Interviewer: The target sequence comes from a Streptomyces Protein NO VEIN C-terminal domain-containing protein: MAGPRDQEKETLALRMLTQALEAEGLTVEDHRAHAGLGADAMASNGHFYELKAHGGPEPTEISLTGAELRRALAERERFSLVIASYLEQGLGRPTLRIIADPLTCLTLAPTEEVKLKGLRGAQVEAVVCEWGER

The starting design is a 69-residue minibinder: GLNPKNWRGTFFERRLSTGEERSFILVVPSEEYHLLEELARIFKSNYKDEPDIRVRVEIEPAAEGEKVN

Structure prediction before any mutation:
Amino acid sequence: MAGPRDQEKETLALRMLTQALEAEGLTVEDHRAHAGLGADAMASNGHFYELKAHGGPEPTEISLTGAELRRALAERERFSLVIASYLEQGLGRPTLRIIADPLTCLTLAPTEEVKLKGLRGAQVEAVVCEWGER
Amino acid sequence: GLNPKNWRGTFFERRLSTGEERSFILVVPSEEYHLLEELARIFKSNYKDEPDIRVRVEIEPAAEGEKVN
Repeated sequence: MAGPRDQEKETLALRMLTQALEAEGLTVEDHRAHAGLGADAMASNGHFYELKAHGGPEPTEISLTGAELRRALAERERFSLVIASYLEQGLGRPTLRIIADPLTCLTLAPTEEVKLKGLRGAQVEAVVCEWGER
Repeated sequence: GLNPKNWRGTFFERRLSTGEERSFILVVPSEEYHLLEELARIFKSNYKDEPDIRVRVEIEPAAEGEKVN
């Protein structure tokens, strides 16, 4: 369960995603309160977006819940992993990486949760958006 | 029963050199059974070139009361 600072980062990540997608003519609905949907947001083109927000640098791997994995499987290219990094002030330029169909380019690994590995791999195509430093 | 409402997939990874085994579970409604098969294919593909890793997938009716992920 996310604490207040984690929710703050998630909200900022959603605002960043919304700004990026609105620049492409899309609208974004916040679905973070919809348990079981498997994604934090939906765009007007029917795409699903799962937010992973980090104060510092992008991690080498992230975790998915079962619901998120189900959505990623069901939607494939219409499901994107959104990695927001450097969200804390003074740590760098806030950045989004948007990775469509992450099951194609990342490696599944069993842990206590499902992990996707290889975020920094050369085969990972992402839309990259940067903001000024916070 | 004979027509389960939900299905559980358990996806095992075993490292042969150490004997360590890890797993994760995905539960889907019966109309999404094909997602378990697709995930099994992806999971096996991820490890096809890993001689020290053995993977196994078990698909079975979900336990009574077990909820979809």

Where do they meet?

Designer: The binder's first two strands and its helix cover target Leu69, Leu73, Leu103 and Pro110, while its Glu32 and Glu38 form salt bridges with target Arg70 and Arg76, respectively. All structures and binding changes here are computed, and none is confirmed by measurement.

Interviewer: Tell me whether changing the binder's Leu26 to Ala and Leu35 to Phe affects binding.

Designer: It seems to: predicted binding weakens sharply. Leu26, on the second strand, touches target Gly66, Leu69 and Arg70, and Leu35, on the helix, meets target Leu73 and Ala74. The variant has no reliable placement. Alanine may leave a gap, or phenylalanine may crowd its neighbours.

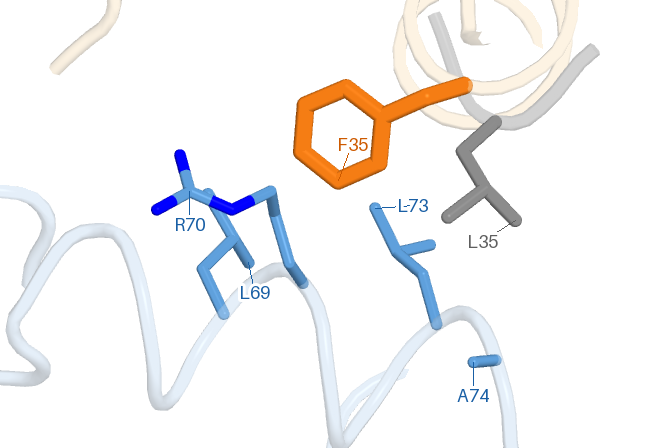
Leu35 to Phe near target Leu73 and Ala74, with the old side chain gray, the new one orange and target residues blue. These views use one predicted model apiece and draw its polar contacts as dashes; the discussion ignores those that don't recur across predictions.

Interviewer: Would Glu13 to Asp with Glu32 to Ile leave it binding any differently?

Designer: Yes, far more weakly in the prediction. Glu13, on the first strand, rests against target Pro110, and Glu32, in a loop, pairs with target Arg70. Isoleucine cannot form that salt bridge, but with two edits and no dependable structure, the cause is uncertain.

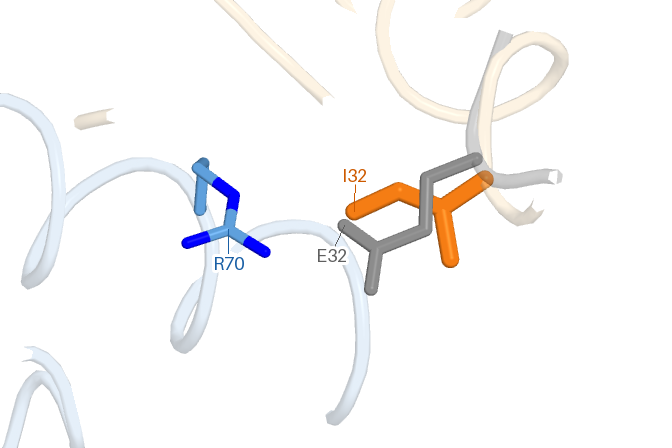
Glu32 to Ile beside target Arg70, overlaid on the earlier pose.

Interviewer: Does the Leu39 to Tyr variant bind more tightly or more loosely?

Designer: Much more loosely, as modelled. Leu39 reaches from the binder's helix to target Leu69 and Leu73. No clear arrangement emerges with tyrosine, whose ring and hydroxyl are probably too bulky or polar for that greasy patch.

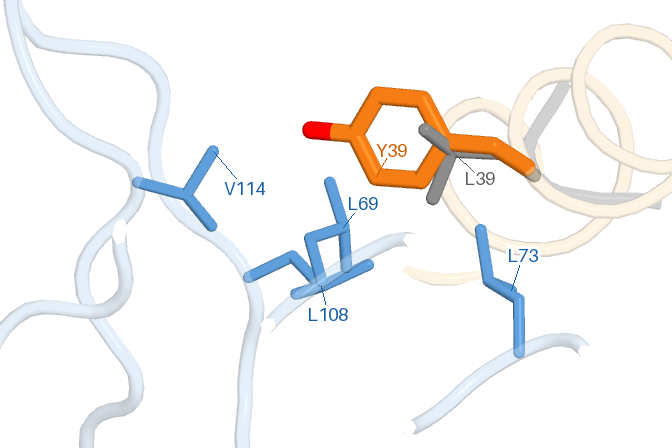
Leu39 to Tyr among target Leu69, Leu73, Leu108 and Val114.

Interviewer: Would swapping in Leu35 to Met improve our hit?

Designer: No, it's predicted to be a lateral change. Methionine, flexible and hydrophobic, covers target Leu73 and Ala74 as leucine does. Binder Asn69 trades contact with target Gly66 for a backbone hydrogen bond to target Ala67. The starting design remains the current lead.

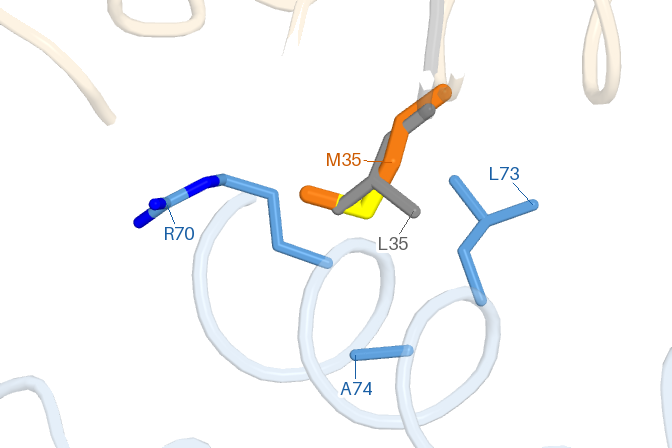
Leu35 to Met beside target Arg70, Leu73 and Ala74.

Interviewer: With Phe43 to Met, does the binder hold on any differently?

Designer: Not really; computed binding is about as before. Phe43, on the helix, lies against target Pro110. Methionine keeps that contact and also reaches target Leu108, so it seems an adequate hydrophobic substitute, but the edit isn't carried forward.

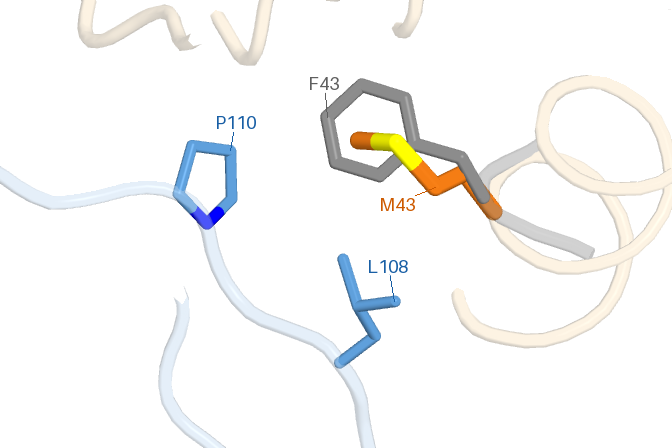
Phe43 to Met beside target Leu108 and Pro110.

Interviewer: Tell me whether Val68 to Asp affects binding.

Designer: It seems to: predicted binding improves. Valine, in the binder's tail, only leans on target Arg70. Aspartate keeps that contact and adds a salt bridge, the likely source of the gain. Binder Pro29 also replaces Leu26 against that arginine. This becomes the current lead.

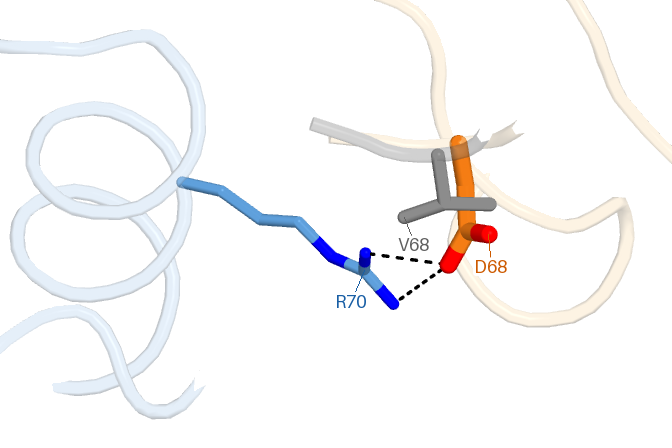
Val68 to Asp beside target Arg70.

Interviewer: Would Asp68 to Tyr leave it binding any differently from the current lead?

Designer: Yes, more weakly, as modelled. Tyrosine still touches target Arg70, but the salt bridge goes, as does binder Pro29's contact with the arginine. Since both valine and tyrosine trail aspartate, the negative charge appears to matter. Asp68 stays.

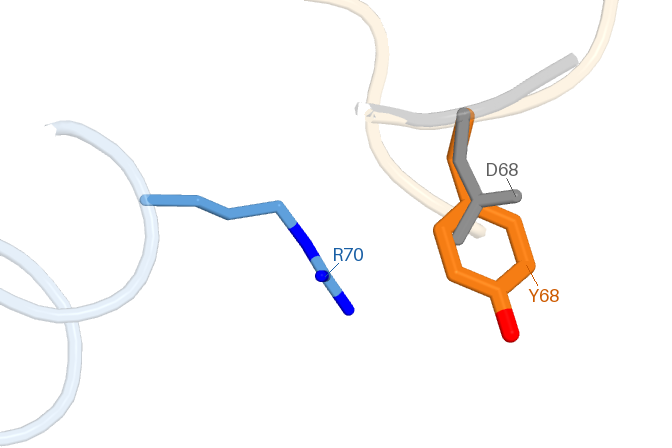
Asp68 to Tyr beside target Arg70.

Interviewer: Does the variant with Glu13 to Asp and Pro51 to Lys bind more tightly or more loosely?

Designer: More tightly in the prediction, and both edits join the current lead. Asp13 touches target Pro110 as glutamate does, and loop position 51 has no lasting target contact either way. Binder Tyr47 gains contact with target Thr107, while binder Val28 leaves target Arg70. These shifts don't clearly explain the gain, and neither edit can be credited alone. Still, Asp13 being tolerated suggests that Glu32 to Ile drives the earlier loss.

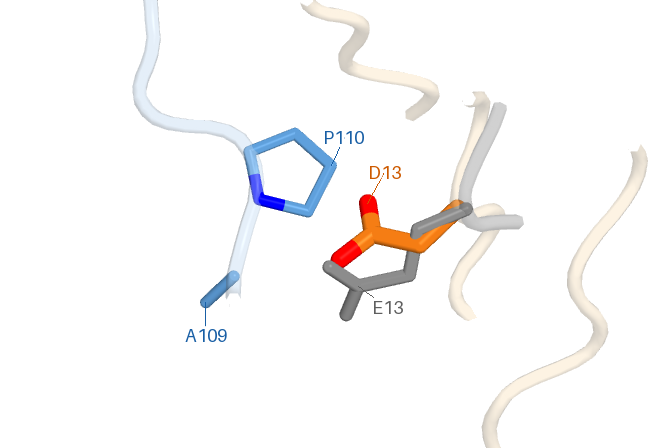
Glu13 to Asp near target Ala109 and Pro110.

Interviewer: Would swapping in Leu35 to Glu improve our hit?

Designer: No, it's predicted to be a large setback. Leucine covers target Leu73 and Ala74, whereas the glutamate variant can't be placed with confidence. Burying a charge against those nonpolar side chains probably costs it favorable interactions with water and returns little.

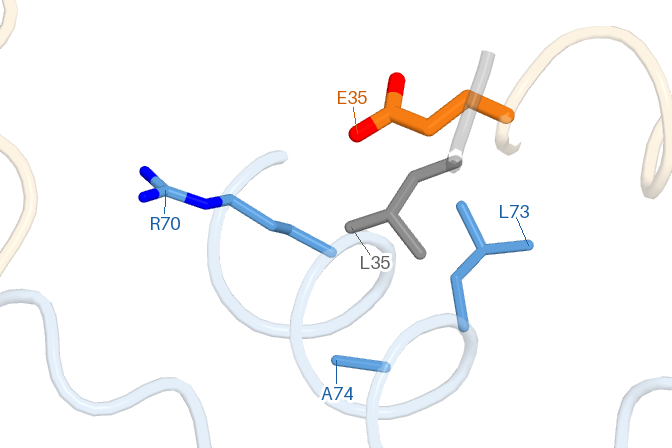
Leu35 to Glu near target Arg70, Leu73 and Ala74, overlaid on the earlier pose.

Interviewer: If we swap in Asn69 to Glu, does the binder hold on any differently?

Designer: Yes, it's expected to lose much of its hold. Asn69, the binder's last residue, sits against target Gly66 and hydrogen-bonds through its backbone to target Arg70. Glutamate makes no persistent contact, and binder Asp68 loses its salt bridge too. Perhaps adjacent negative charges unsettle the tail.

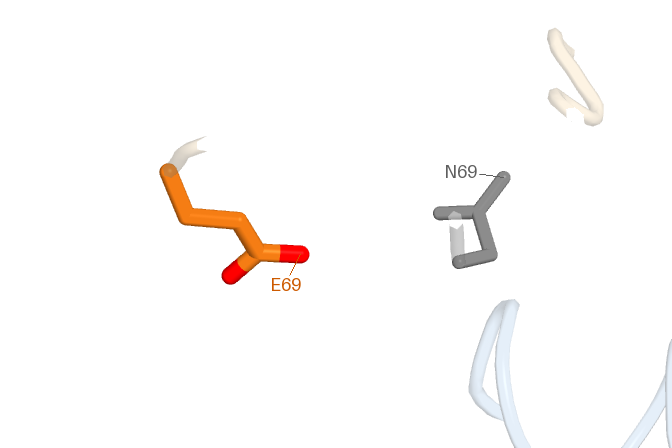
Asn69 to Glu, with the old binder overlaid on the new pose and no target residue near enough to draw.

Interviewer: Tell me whether Pro29 to Gln with Tyr47 to Ile affects binding.

Designer: It seems to: computed binding weakens greatly. Pro29, on the second strand, touches target Arg70. Tyr47, on the helix, meets target Thr107 and hydrogen-bonds to the backbone of target Leu108. The variant yields no trustworthy complex. Isoleucine's side chain cannot hydrogen-bond, and removing proline may loosen the strand's end, so either edit could be responsible.

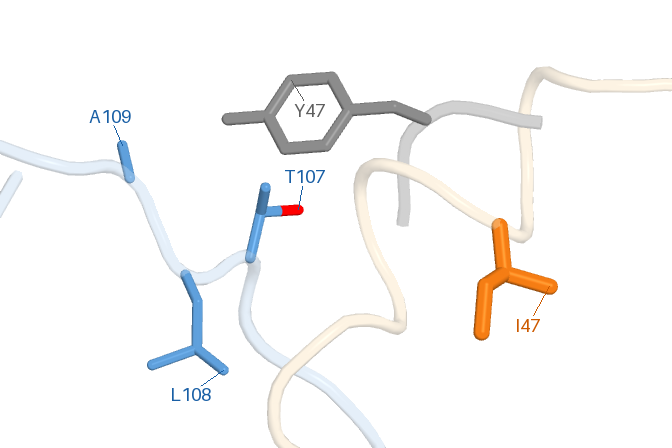
Tyr47 to Ile near target Thr107, Leu108 and Ala109, overlaid on the earlier pose.

Interviewer: Would Leu26 to Met with Asn46 to Trp leave it binding any differently?

Designer: Yes, far more weakly, as predicted values go. In the current lead, Leu26 touches target Gly66 and Arg70, while Asn46, on the helix, meets target Thr107 and hydrogen-bonds to the backbone of target Leu108. Where the variant sits is unclear. Tryptophan may be too large for that polar contact, though the methionine can't be ruled out.

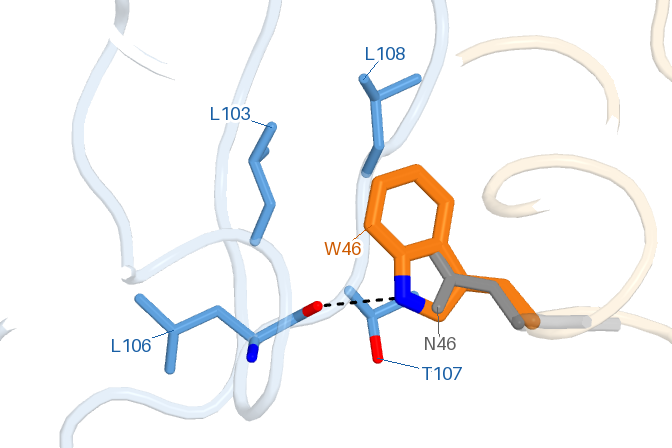
Asn46 to Trp among target Leu103, Leu106, Thr107 and Leu108.

Interviewer: Does the Ile42 to Val variant bind more tightly or more loosely?

Designer: More loosely, as modelled. Ile42 extends from the helix to target Leu103. Valine, one carbon smaller, only grazes target Arg76, Leu103 and Leu108. It is still hydrophobic, so the likely problem is reach.

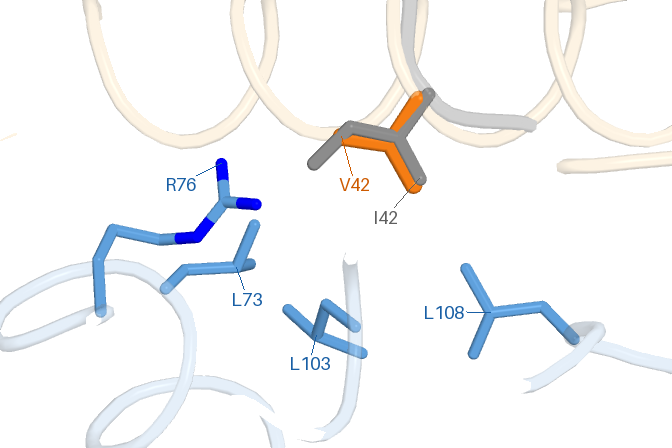
Ile42 to Val among target Leu73, Arg76, Leu103 and Leu108.

Interviewer: Would swapping in Phe12 to Tyr with Arg22 to Glu improve our hit?

Designer: No, the prediction is a lateral change. Either ring at position 12, on the first strand, just brushes target Pro110. On the second strand, Glu22 keeps arginine's contact with that proline but loses the hydrogen bond to its backbone. Binder Leu39 gains contact with target Leu108, which may compensate. Neither edit is kept.

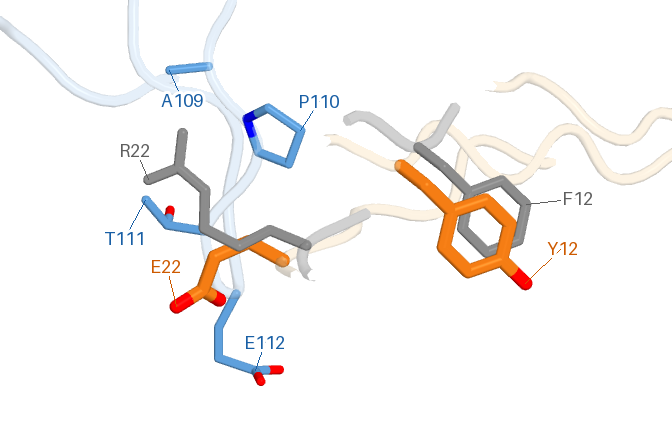
Arg22 to Glu and Phe12 to Tyr near target Ala109, Pro110, Thr111 and Glu112.

Interviewer: With Phe43 to Leu and Asn46 to Gln, does the binder hold on any differently?

Designer: Yes, it's expected to lose hold. Phe43 now touches target Leu108 and Pro110, and leucine reaches only the proline. Gln46 keeps asparagine's interactions and also rests on target Leu108, but binder Tyr47 loses both its contact with target Thr107 and its hydrogen bond. The smaller leucine may fill less space, or the longer glutamine may displace the tyrosine.

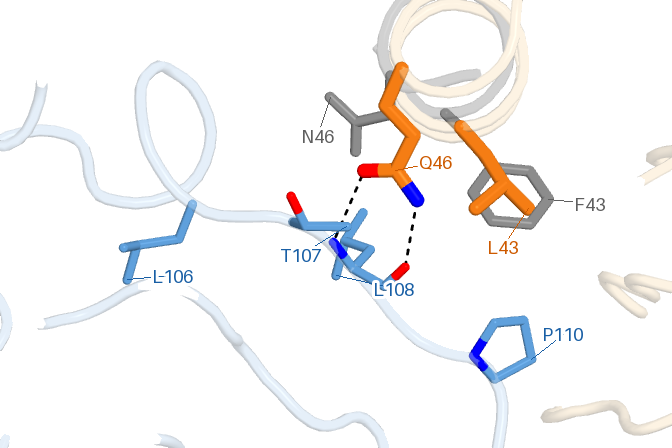
Asn46 to Gln and Phe43 to Leu near target Leu106, Thr107, Leu108 and Pro110.

Interviewer: Tell me whether Asp13 to Leu with Arg41 to Lys affects binding.

Designer: It seems to: predicted binding improves, and this variant becomes the current lead. Position 13 still meets target Pro110, whose nonpolar ring plausibly suits leucine better than aspartate. Helix position 41 has no consistent target contact before or after. Binder Val28 returns to target Arg70, and binder Tyr47 settles against target Leu108. The edits come together, so their contributions can't be separated.

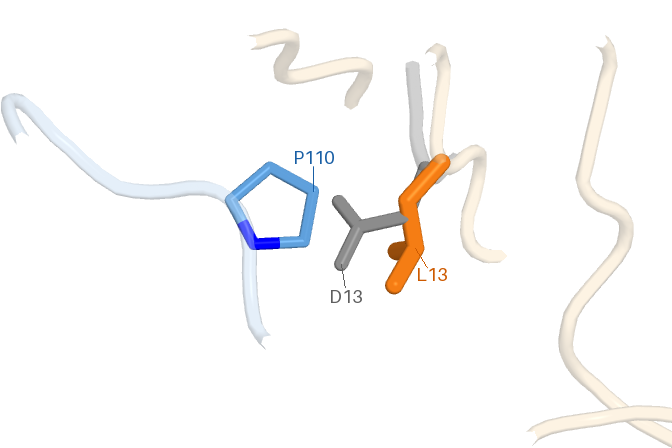
Asp13 to Leu beside target Pro110.

Interviewer: Would Leu35 to Tyr leave it binding any differently?

Designer: Yes, more weakly in the prediction. Tyrosine still covers target Leu73 and Ala74. Binder Leu26 gains contact with target Leu69, while binder Pro29 leaves target Arg70. With methionine tolerated and glutamate strongly disfavored, this position seems to prefer a nonpolar chain without a bulky ring.

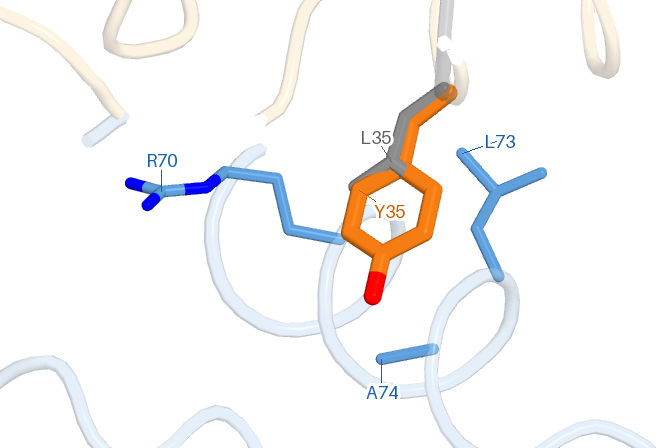
Leu35 to Tyr near target Arg70, Leu73 and Ala74, with the old binder overlaid on the new pose.

Interviewer: Does the variant with Leu39 to Lys and Ile42 to Trp bind more tightly or more loosely?

Designer: Far more loosely, as computed. Leu39 covers target Leu69 and Leu73, and Ile42 meets target Leu103, but the variant finds no convincing fit. Lysine would put a charge among leucines, and tryptophan may overfill the space; either could disrupt the helix's packing.

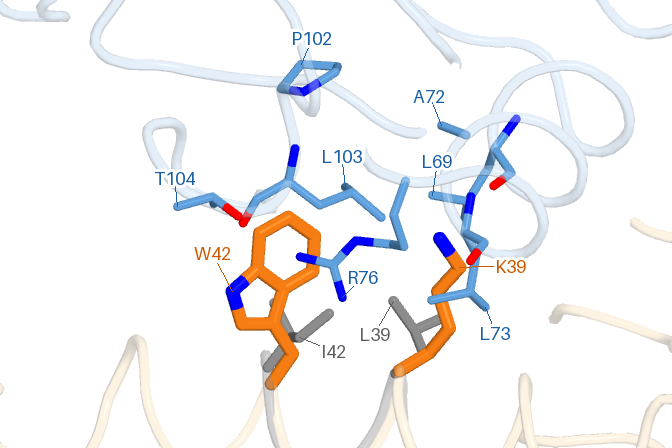
Leu39 to Lys and Ile42 to Trp near target Leu69, Leu73, Arg76 and Leu103, overlaid on the earlier pose.

Interviewer: Which design is best overall?

Designer: The one carrying Glu13 to Leu, Arg41 to Lys, Pro51 to Lys and Val68 to Asp. It is predicted to bind far better than the starting design, with a confidently modelled interface. Its sequence is: GLNPKNWRGTFFLRRLSTGEERSFILVVPSEEYHLLEELAKIFKSNYKDEKDIRVRVEIEPAAEGEKDN

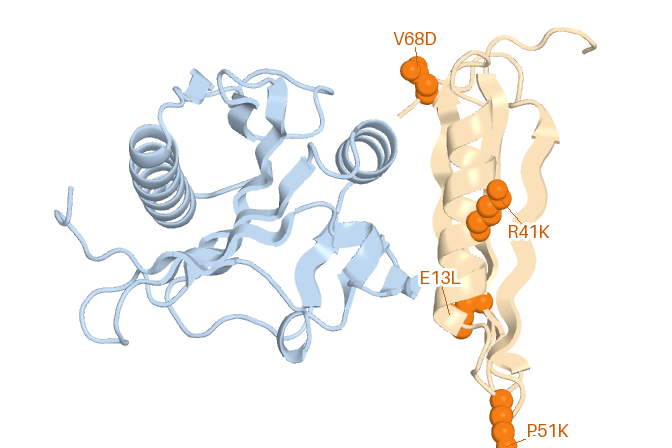
The final complex, with the target pale blue, the binder pale orange and side chains that differ from the start as orange spheres.

Interviewer: What does this target want from a binder?

Designer: The predictions favor a closely fitted hydrophobic centre on the binder's helix: leucine or methionine at 35, leucine at 39 and isoleucine at 42, facing target Leu69, Leu73, Ala74 and Leu103. Around target Pro110, the best design places Leu13, Phe24 and Phe43, with methionine also tolerated at 43.

At the edges, they favor polar partners. Binder Glu32 and Asp68 pair with target Arg70, with binder Leu26, Val28, Pro29 and Asn69 alongside, and binder Glu38 pairs with target Arg76. Binder Asn46 and Tyr47 hydrogen-bond to the backbone of target Leu108. Among these edge residues, only Asp68 and Asn69 are supported by single edits.

The predictions disfavor glutamate at 35 or 69, tyrosine at 35 or 39, shortening Ile42 to valine, and giving up the negative charge at 68.